# Reading a minibinder interface through its mutants

Target, a bacterial UPF0033 domain-containing protein: MSSGSLDLRGTPCPVNFIRCRLALEALQPGDLLNVQLDRGEPEEMVIPGLREAGHRVEITDDSSSWIVLRVVCGG

Starting design, a 70-residue minibinder: SSPAEERRLRRYRRAGRRVIERVIGANGGRISPEVLLEIAAPLRREFGPPTPSDVTHLYEIVKAVSRRLQ

This is the structural model for those sequences.
């Protein structure tokens, strides 16, 4: 099992989403990607988009002005 | 969805393909955060914030165009 990390704070849609998808493409099913993401439009767009693409997405830290996602690569 | 929404989606995807081909082609088929910003700016200006469907289609087009140009 492998893991990666992306800091996408300050990165607007759709760039943030595309970067997540490209990073996940380099991973295997079951691998982890941790993502730092701004609240608002980024979270509203990226989270549903990654789930629609077949990945499992959990918010693991929601106590800051930004959020941390734990994304499990679904294939 | 409404006919107006369907027309918007078709226009967005057509414009997206045109912008992506132009920008990635001008950058030798390479994808970087800067290239992606150059793609995103004109689309956001013309169409406003993208929907989840929009971002998925852009990703697929970016991937397809980048692969073809490399």
């Amino acid at each position: 099992m492998s893991s990666g990390s992306l800091d996408l704070r300050g990165t607007p849609c759709p760039v943030n989403f595309i970067r997540c998808r490209l990073a996940l493409e380099a991973l295997q099913p079951g691998d982890l990607l941790n993502v730092q993401l701004d609240r608002g439009e980024p979270e509203e767009m990226v989270i549903p988009g990654l789930r629609e693409a077949g990945h499992r997405v959990e918010i693991t830290d929601d106590s800051s002005s930004w959020i941390v996602l734990r994304v499990v690569c679904g294939g | 969805s409404s006919p107006a929404e369907e027309r918007r989606l078709r226009r967005y995807r057509r414009a997206g393909r045109r912008v992506i081909e132009r920008v990635i082609g001008a950058n030798g088929g390479r994808i970087s955060p800067e290239v992606l910003l150059e793609i995103a700016a004109p689309l956001r200006r013309e169409f406003g914030p993208p929907t989840p469907s929009d971002v998925t289609h852009l990703y697929e087009i970016v991937k397809a165009v980048s692969r073809r140009l490399q």

The target site is largely helical. It offers a nonpolar surface, including P14, V15, F17, I18, L22 and M45, alongside the charged R19, R21, E25 and E41 and a loop carrying T11, P12 and C13. The binder meets it mainly with its second and third helices.

All structures and effects here are predictions from a structural model, plausible but untested. Each mutant is compared with the working design, the best so far, which is initially the starting sequence.

## P33D+Y59H

Q: What happens with aspartate at binder position 33 and histidine at 59?

A: Predicted affinity falls. In the working design, P33 in helix 2 rests on target R19, and Y59 in helix 3 covers target I18, R21 and L22. The mutant cannot be placed reliably, so its contacts are unknown and neither mutation can be singled out.

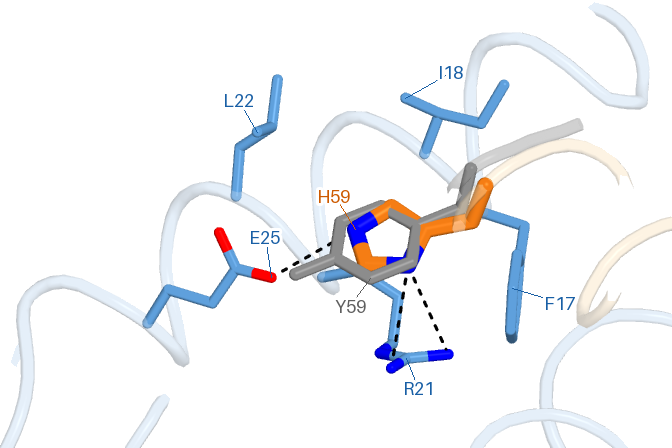
Y59H near target F17, I18, R21, L22 and E25, with the old side chain gray, the new one orange and target residues blue. Only one of the repeated predictions is pictured each time, with dashes for its possible hydrogen bonds; the text counts only contacts that most of the models share.

## A40I+L58F

Q: How does the binder respond to enlarging both A40 in helix 2 and L58 in helix 3?

A: It is less likely to bind, by the model. Both original residues touch target P14, and L58 also meets target I18. Extra bulk may crowd this spot, but there is no dependable structure to confirm it.

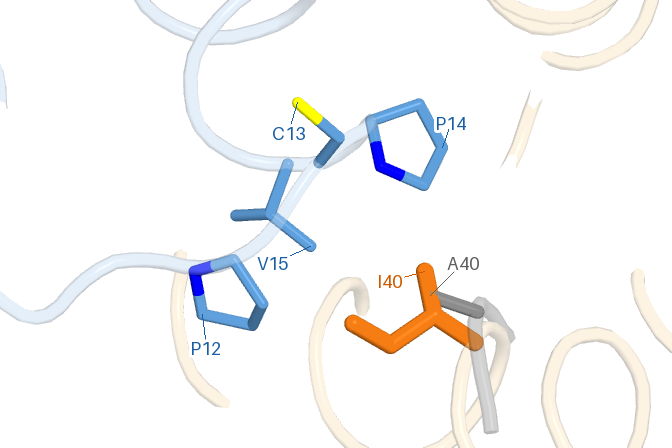
A40I beside target P12, C13, P14 and V15.

## L36I

Q: Does swapping binder L36 for its isomer, isoleucine, matter?

A: The swap is expected to hurt. Leucine reaches from helix 2 to target V15 and I18, whereas the mutant's placement is uncertain. Isoleucine branches closer to the backbone and may fit this surface poorly despite being similarly nonpolar.

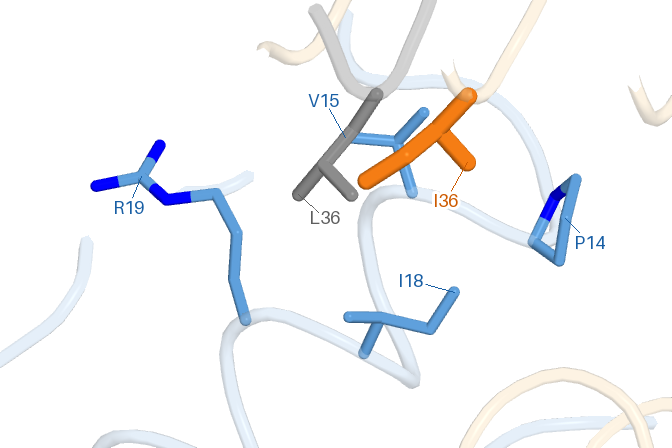
L36I beside target P14, V15, I18 and R19.

## A40V+Y59H

Q: What if histidine at binder position 59 comes with valine at 40?

A: Predicted affinity decreases. The pair alters both the alanine against target P14 and the tyrosine over target I18, R21 and L22. No trustworthy complex emerges, and either mutation could be responsible.

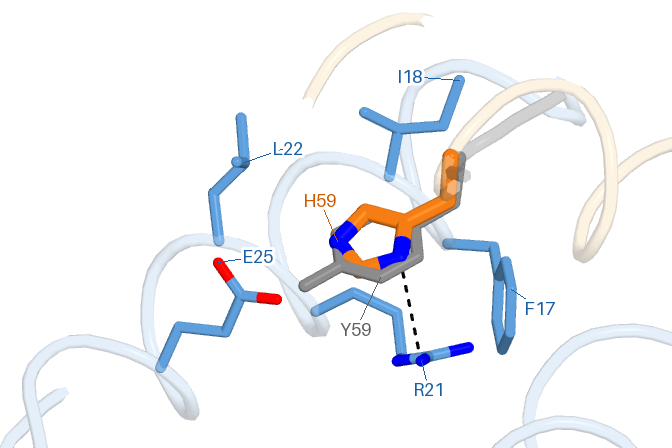
Y59H with target F17, I18, R21, L22 and E25.

## A40S+K63I

Q: What comes of making binder position 40 polar and position 63 nonpolar?

A: Predicted affinity is about unchanged, and the working design stays. Serine, still small, keeps alanine's contact with target P14. In helix 3, I63 gives up lysine's salt bridge to target E25 and only grazes target L22. Binder P33 and E60 also lose their contacts with target R19 and R21, respectively. The contacts do not explain why these losses cost so little.

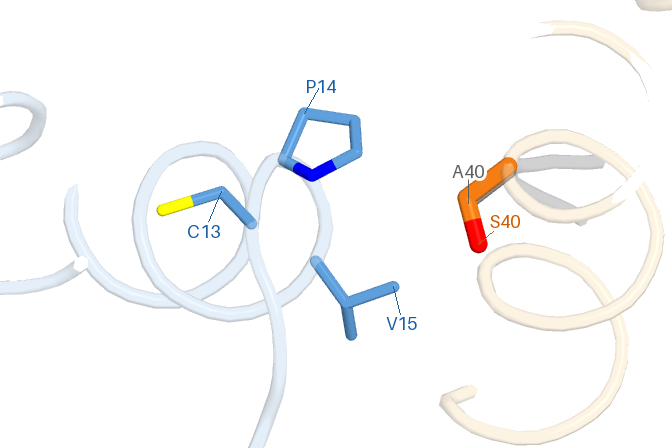
A40S beside target C13, P14 and V15.

## A40L

Q: How does leucine alone fare at binder position 40?

A: It is expected to hurt. Alanine sits against target P14, while the leucine mutant has no reliable bound arrangement. Together with the isoleucine, valine and serine mutants, this suggests room for only a small side chain.

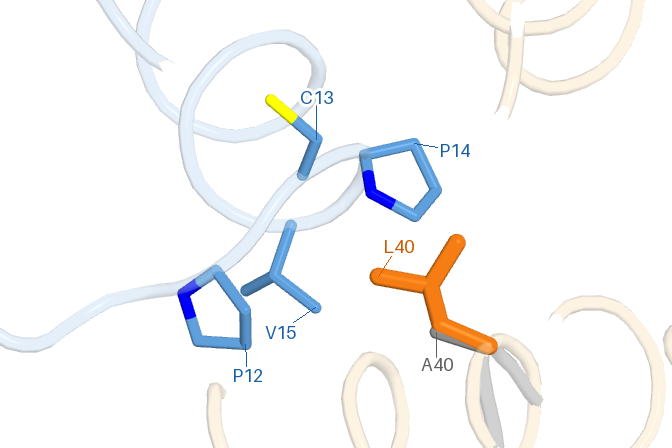
A40L laid onto the earlier design's pose, with target P12, C13, P14 and V15.

## Y59A

Q: What does trimming binder Y59 to alanine do?

A: Binding becomes less likely, by the model. Tyrosine spans target I18, R21 and L22, and a methyl group probably leaves that patch uncovered, although the mutant's contacts cannot be established.

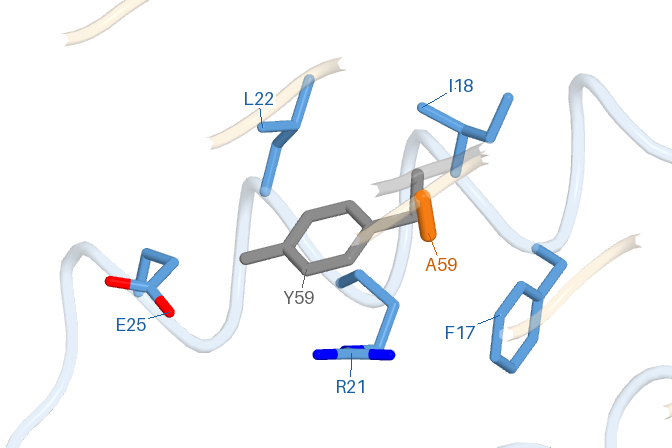
Y59A facing target F17, I18, R21, L22 and E25.

## L36T

Q: How does threonine compare with leucine at binder position 36?

A: Predicted affinity falls. The model cannot settle on a complex, but a shorter, polar side chain plausibly makes a poor substitute for leucine against nonpolar target V15 and I18.

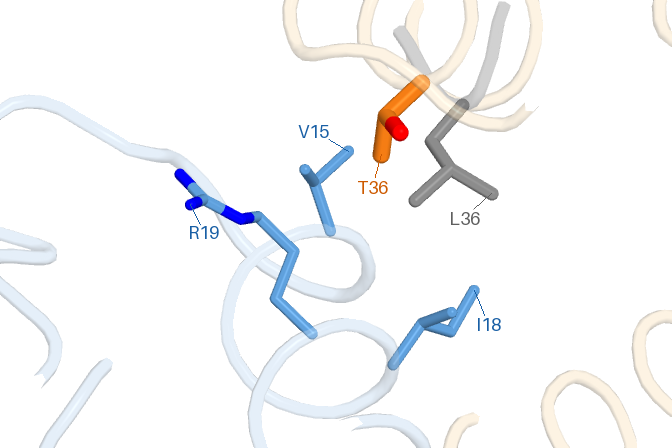
L36T near target V15, I18 and R19.

## L58F+Y59F

Q: What follows from phenylalanines at binder positions 58 and 59?

A: The pair is expected to hurt. One mutation adds bulk where leucine meets target P14 and I18; the other removes the hydroxyl from the ring over target I18, R21 and L22. The new contacts are uncertain. Both mutants containing L58F fare worse, but neither isolates it.

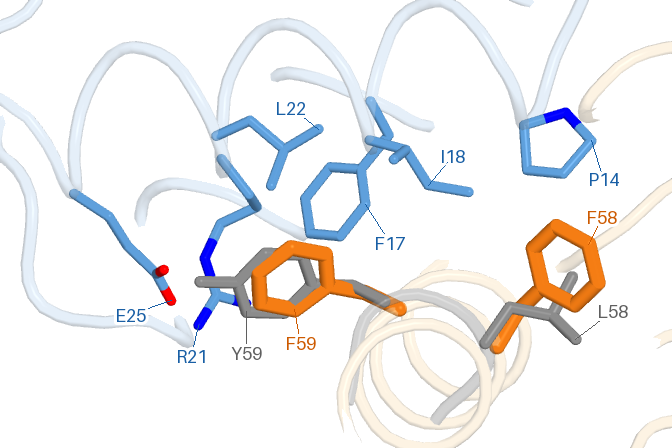
L58F+Y59F with target P14, F17, I18, R21, L22 and E25.

## P52L

Q: What happens when binder P52, early in helix 3, becomes leucine?

A: Predicted affinity rises sharply, and this becomes the working design. Proline lies against target M45, while leucine reaches target P48. Farther along the helix, binder R67 gains a salt bridge to target E25. The longer nonpolar side chain may extend the packing and let the whole helix sit better.

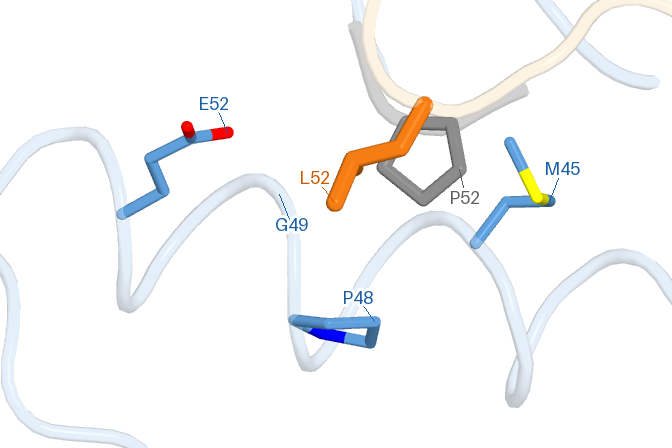
P52L near target M45, P48, G49 and E52.

## P33L+S53R

Q: With L52 in place, what do leucine at binder position 33 and arginine at 53 do?

A: They are expected to help, and both are carried forward. Where proline rested on target R19, leucine lightly brushes target T11, V15 and R19. Position 53 in helix 3 makes no lasting target contact before or after. Binder P50 gains contact with target P14, which may contribute, but the credit cannot be assigned to either mutation.

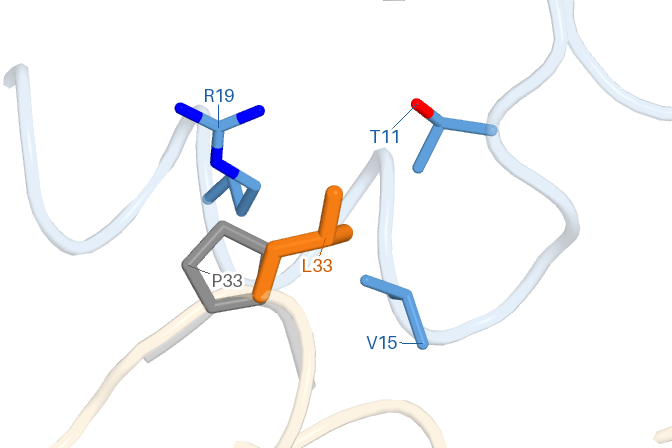
P33L beside target T11, V15 and R19.

## V55A

Q: What is the effect of shrinking binder V55 in helix 3 to alanine?

A: Predicted affinity increases, so A55 joins the working design. Valine touches target P14, F17 and M45; alanine keeps F17 and M45. Binder L52 shifts from target M45 and P48 to F17, and binder A40 leaves target P14. A smaller residue may let the helix settle differently, and alanine also favors helical structure more than valine does.

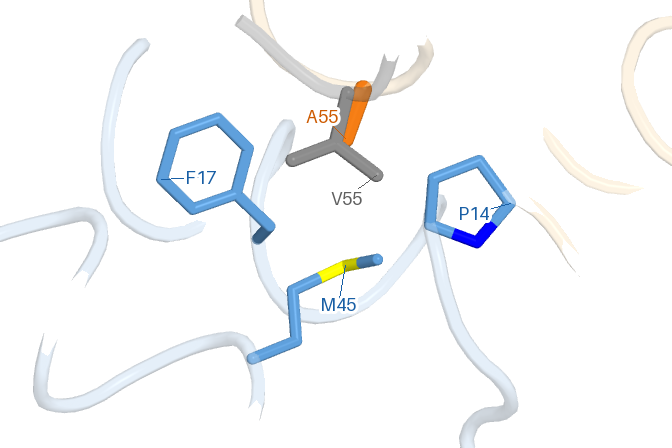
V55A with target P14, F17 and M45.

## D54E

Q: Does lengthening binder D54 to glutamate make a difference?

A: Predicted affinity holds about level, and the mutation is not kept. Neither residue steadily touches the target from this helix 3 position, and the charge is the same. Binder P50 loses contact with target C13 at no evident cost.

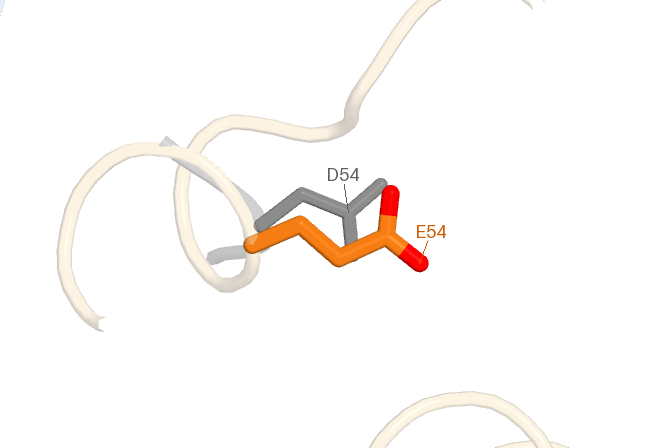
D54E, with no target residue close enough to be drawn.

## I31L+P50I

Q: What about the binder's loops, with leucine at 31 and isoleucine at 50?

A: This mutant is far less likely to bind, by the model. Position 31 still meets target L22, but I50 retains only P14 of the target C13, P14 and M45 patch that proline covers. Losing proline's fit and backbone rigidity is a plausible cause, though I31L may share the blame.

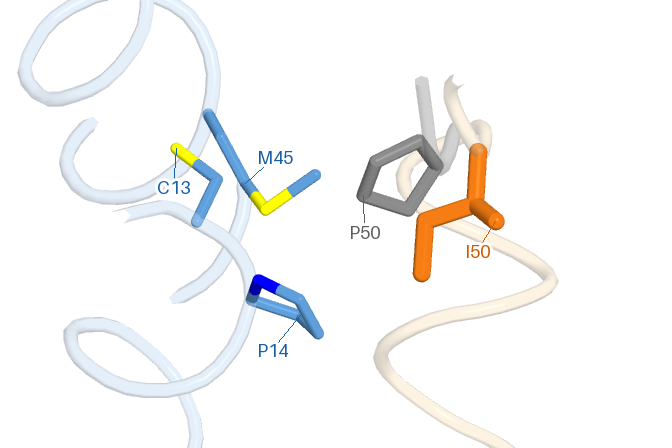
P50I beside target C13, P14 and M45.

## L37F+Y59R

Q: How do phenylalanine at binder position 37 and arginine at 59 fare together?

A: Predicted affinity falls steeply. In helix 2, F37 keeps leucine's contacts with target P12 and V15 and adds T11. R59 replaces tyrosine's hydrogen bond to target E25 with a salt bridge, but loses target L22 and brings a positive charge near target R21. Repulsion and lost packing may outweigh the bridge, although the bulkier F37 could also matter.

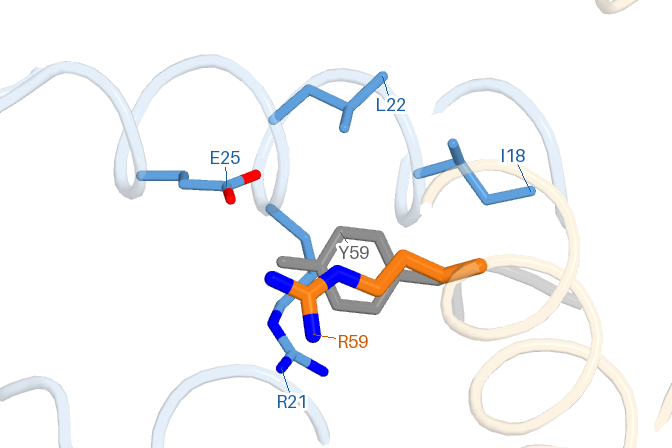
Y59R among target I18, R21, L22 and E25.

## L36F

Q: What does an aromatic ring do at binder position 36?

A: It is expected to hurt greatly. Phenylalanine keeps leucine's contacts with target V15, I18 and R19 and adds L22, but neighboring binder L37 loses target V15. The ring may disturb the seating of helix 2: touching more of the target need not mean fitting it better.

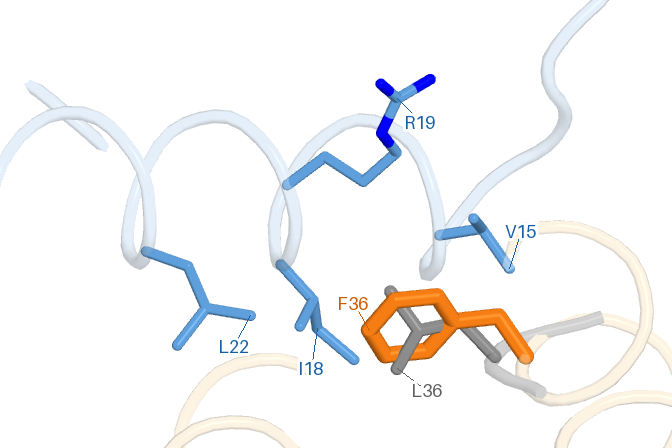
L36F against target V15, I18, R19 and L22.

## R45K+Y59H

Q: What happens when Y59H accompanies lysine at binder position 45?

A: Predicted affinity stays much the same, and the working design stands. Position 45 in helix 2 has no stable target contact with either residue. Histidine, like tyrosine, covers target I18, R21 and L22 and hydrogen-bonds to E25. The earlier losses with Y59H may therefore reflect its partner mutations or the different background.

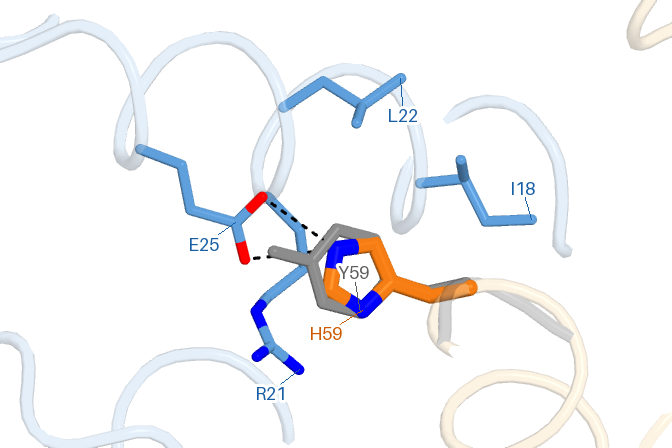
Y59H beside target I18, R21, L22 and E25.

## P33L+P52L+S53R+V55A

The best design overall carries these four mutations, and its predicted affinity is far above that of the start.

Its sequence: SSPAEERRLRRYRRAGRRVIERVIGANGGRISLEVLLEIAAPLRREFGPPTLRDATHLYEIVKAVSRRLQ

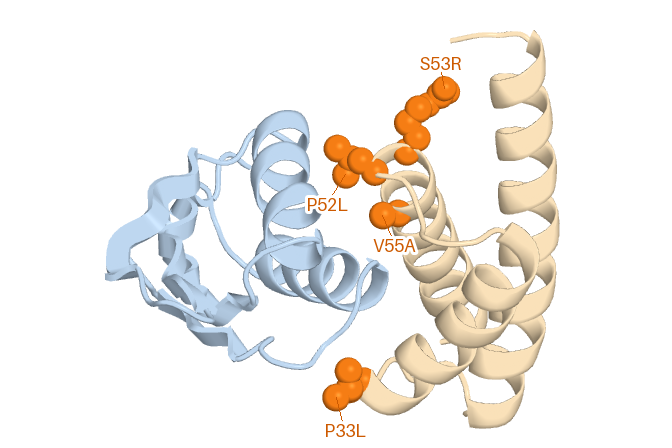
The final complex, with the target pale blue, the binder pale orange and the side chains that differ from the start as orange spheres.

## What this target wants from a binder

The predictions favor closely fitted nonpolar side chains. Binder L36 covers target V15, I18 and R19, and outperforms isoleucine, threonine and phenylalanine. Binder I31, L37, P50 and L58 extend that surface, though their replacements appear only in paired mutations. Around target F17, the model prefers leucine at binder position 52 and alanine at 55.

At binder position 59, a ring able to hydrogen-bond, tyrosine or in the final background histidine, suits target I18, R21, L22 and E25. Binder R44 and K63 supply salt bridges to target E41 and E25, respectively, although the latter appears dispensable in one paired mutant.

The predictions argue against reshaping binder L36, adding bulk at 40 or stripping the ring from 59. More tentatively, they discourage phenylalanine at 58, replacing P50 and placing a positive charge beside target R21.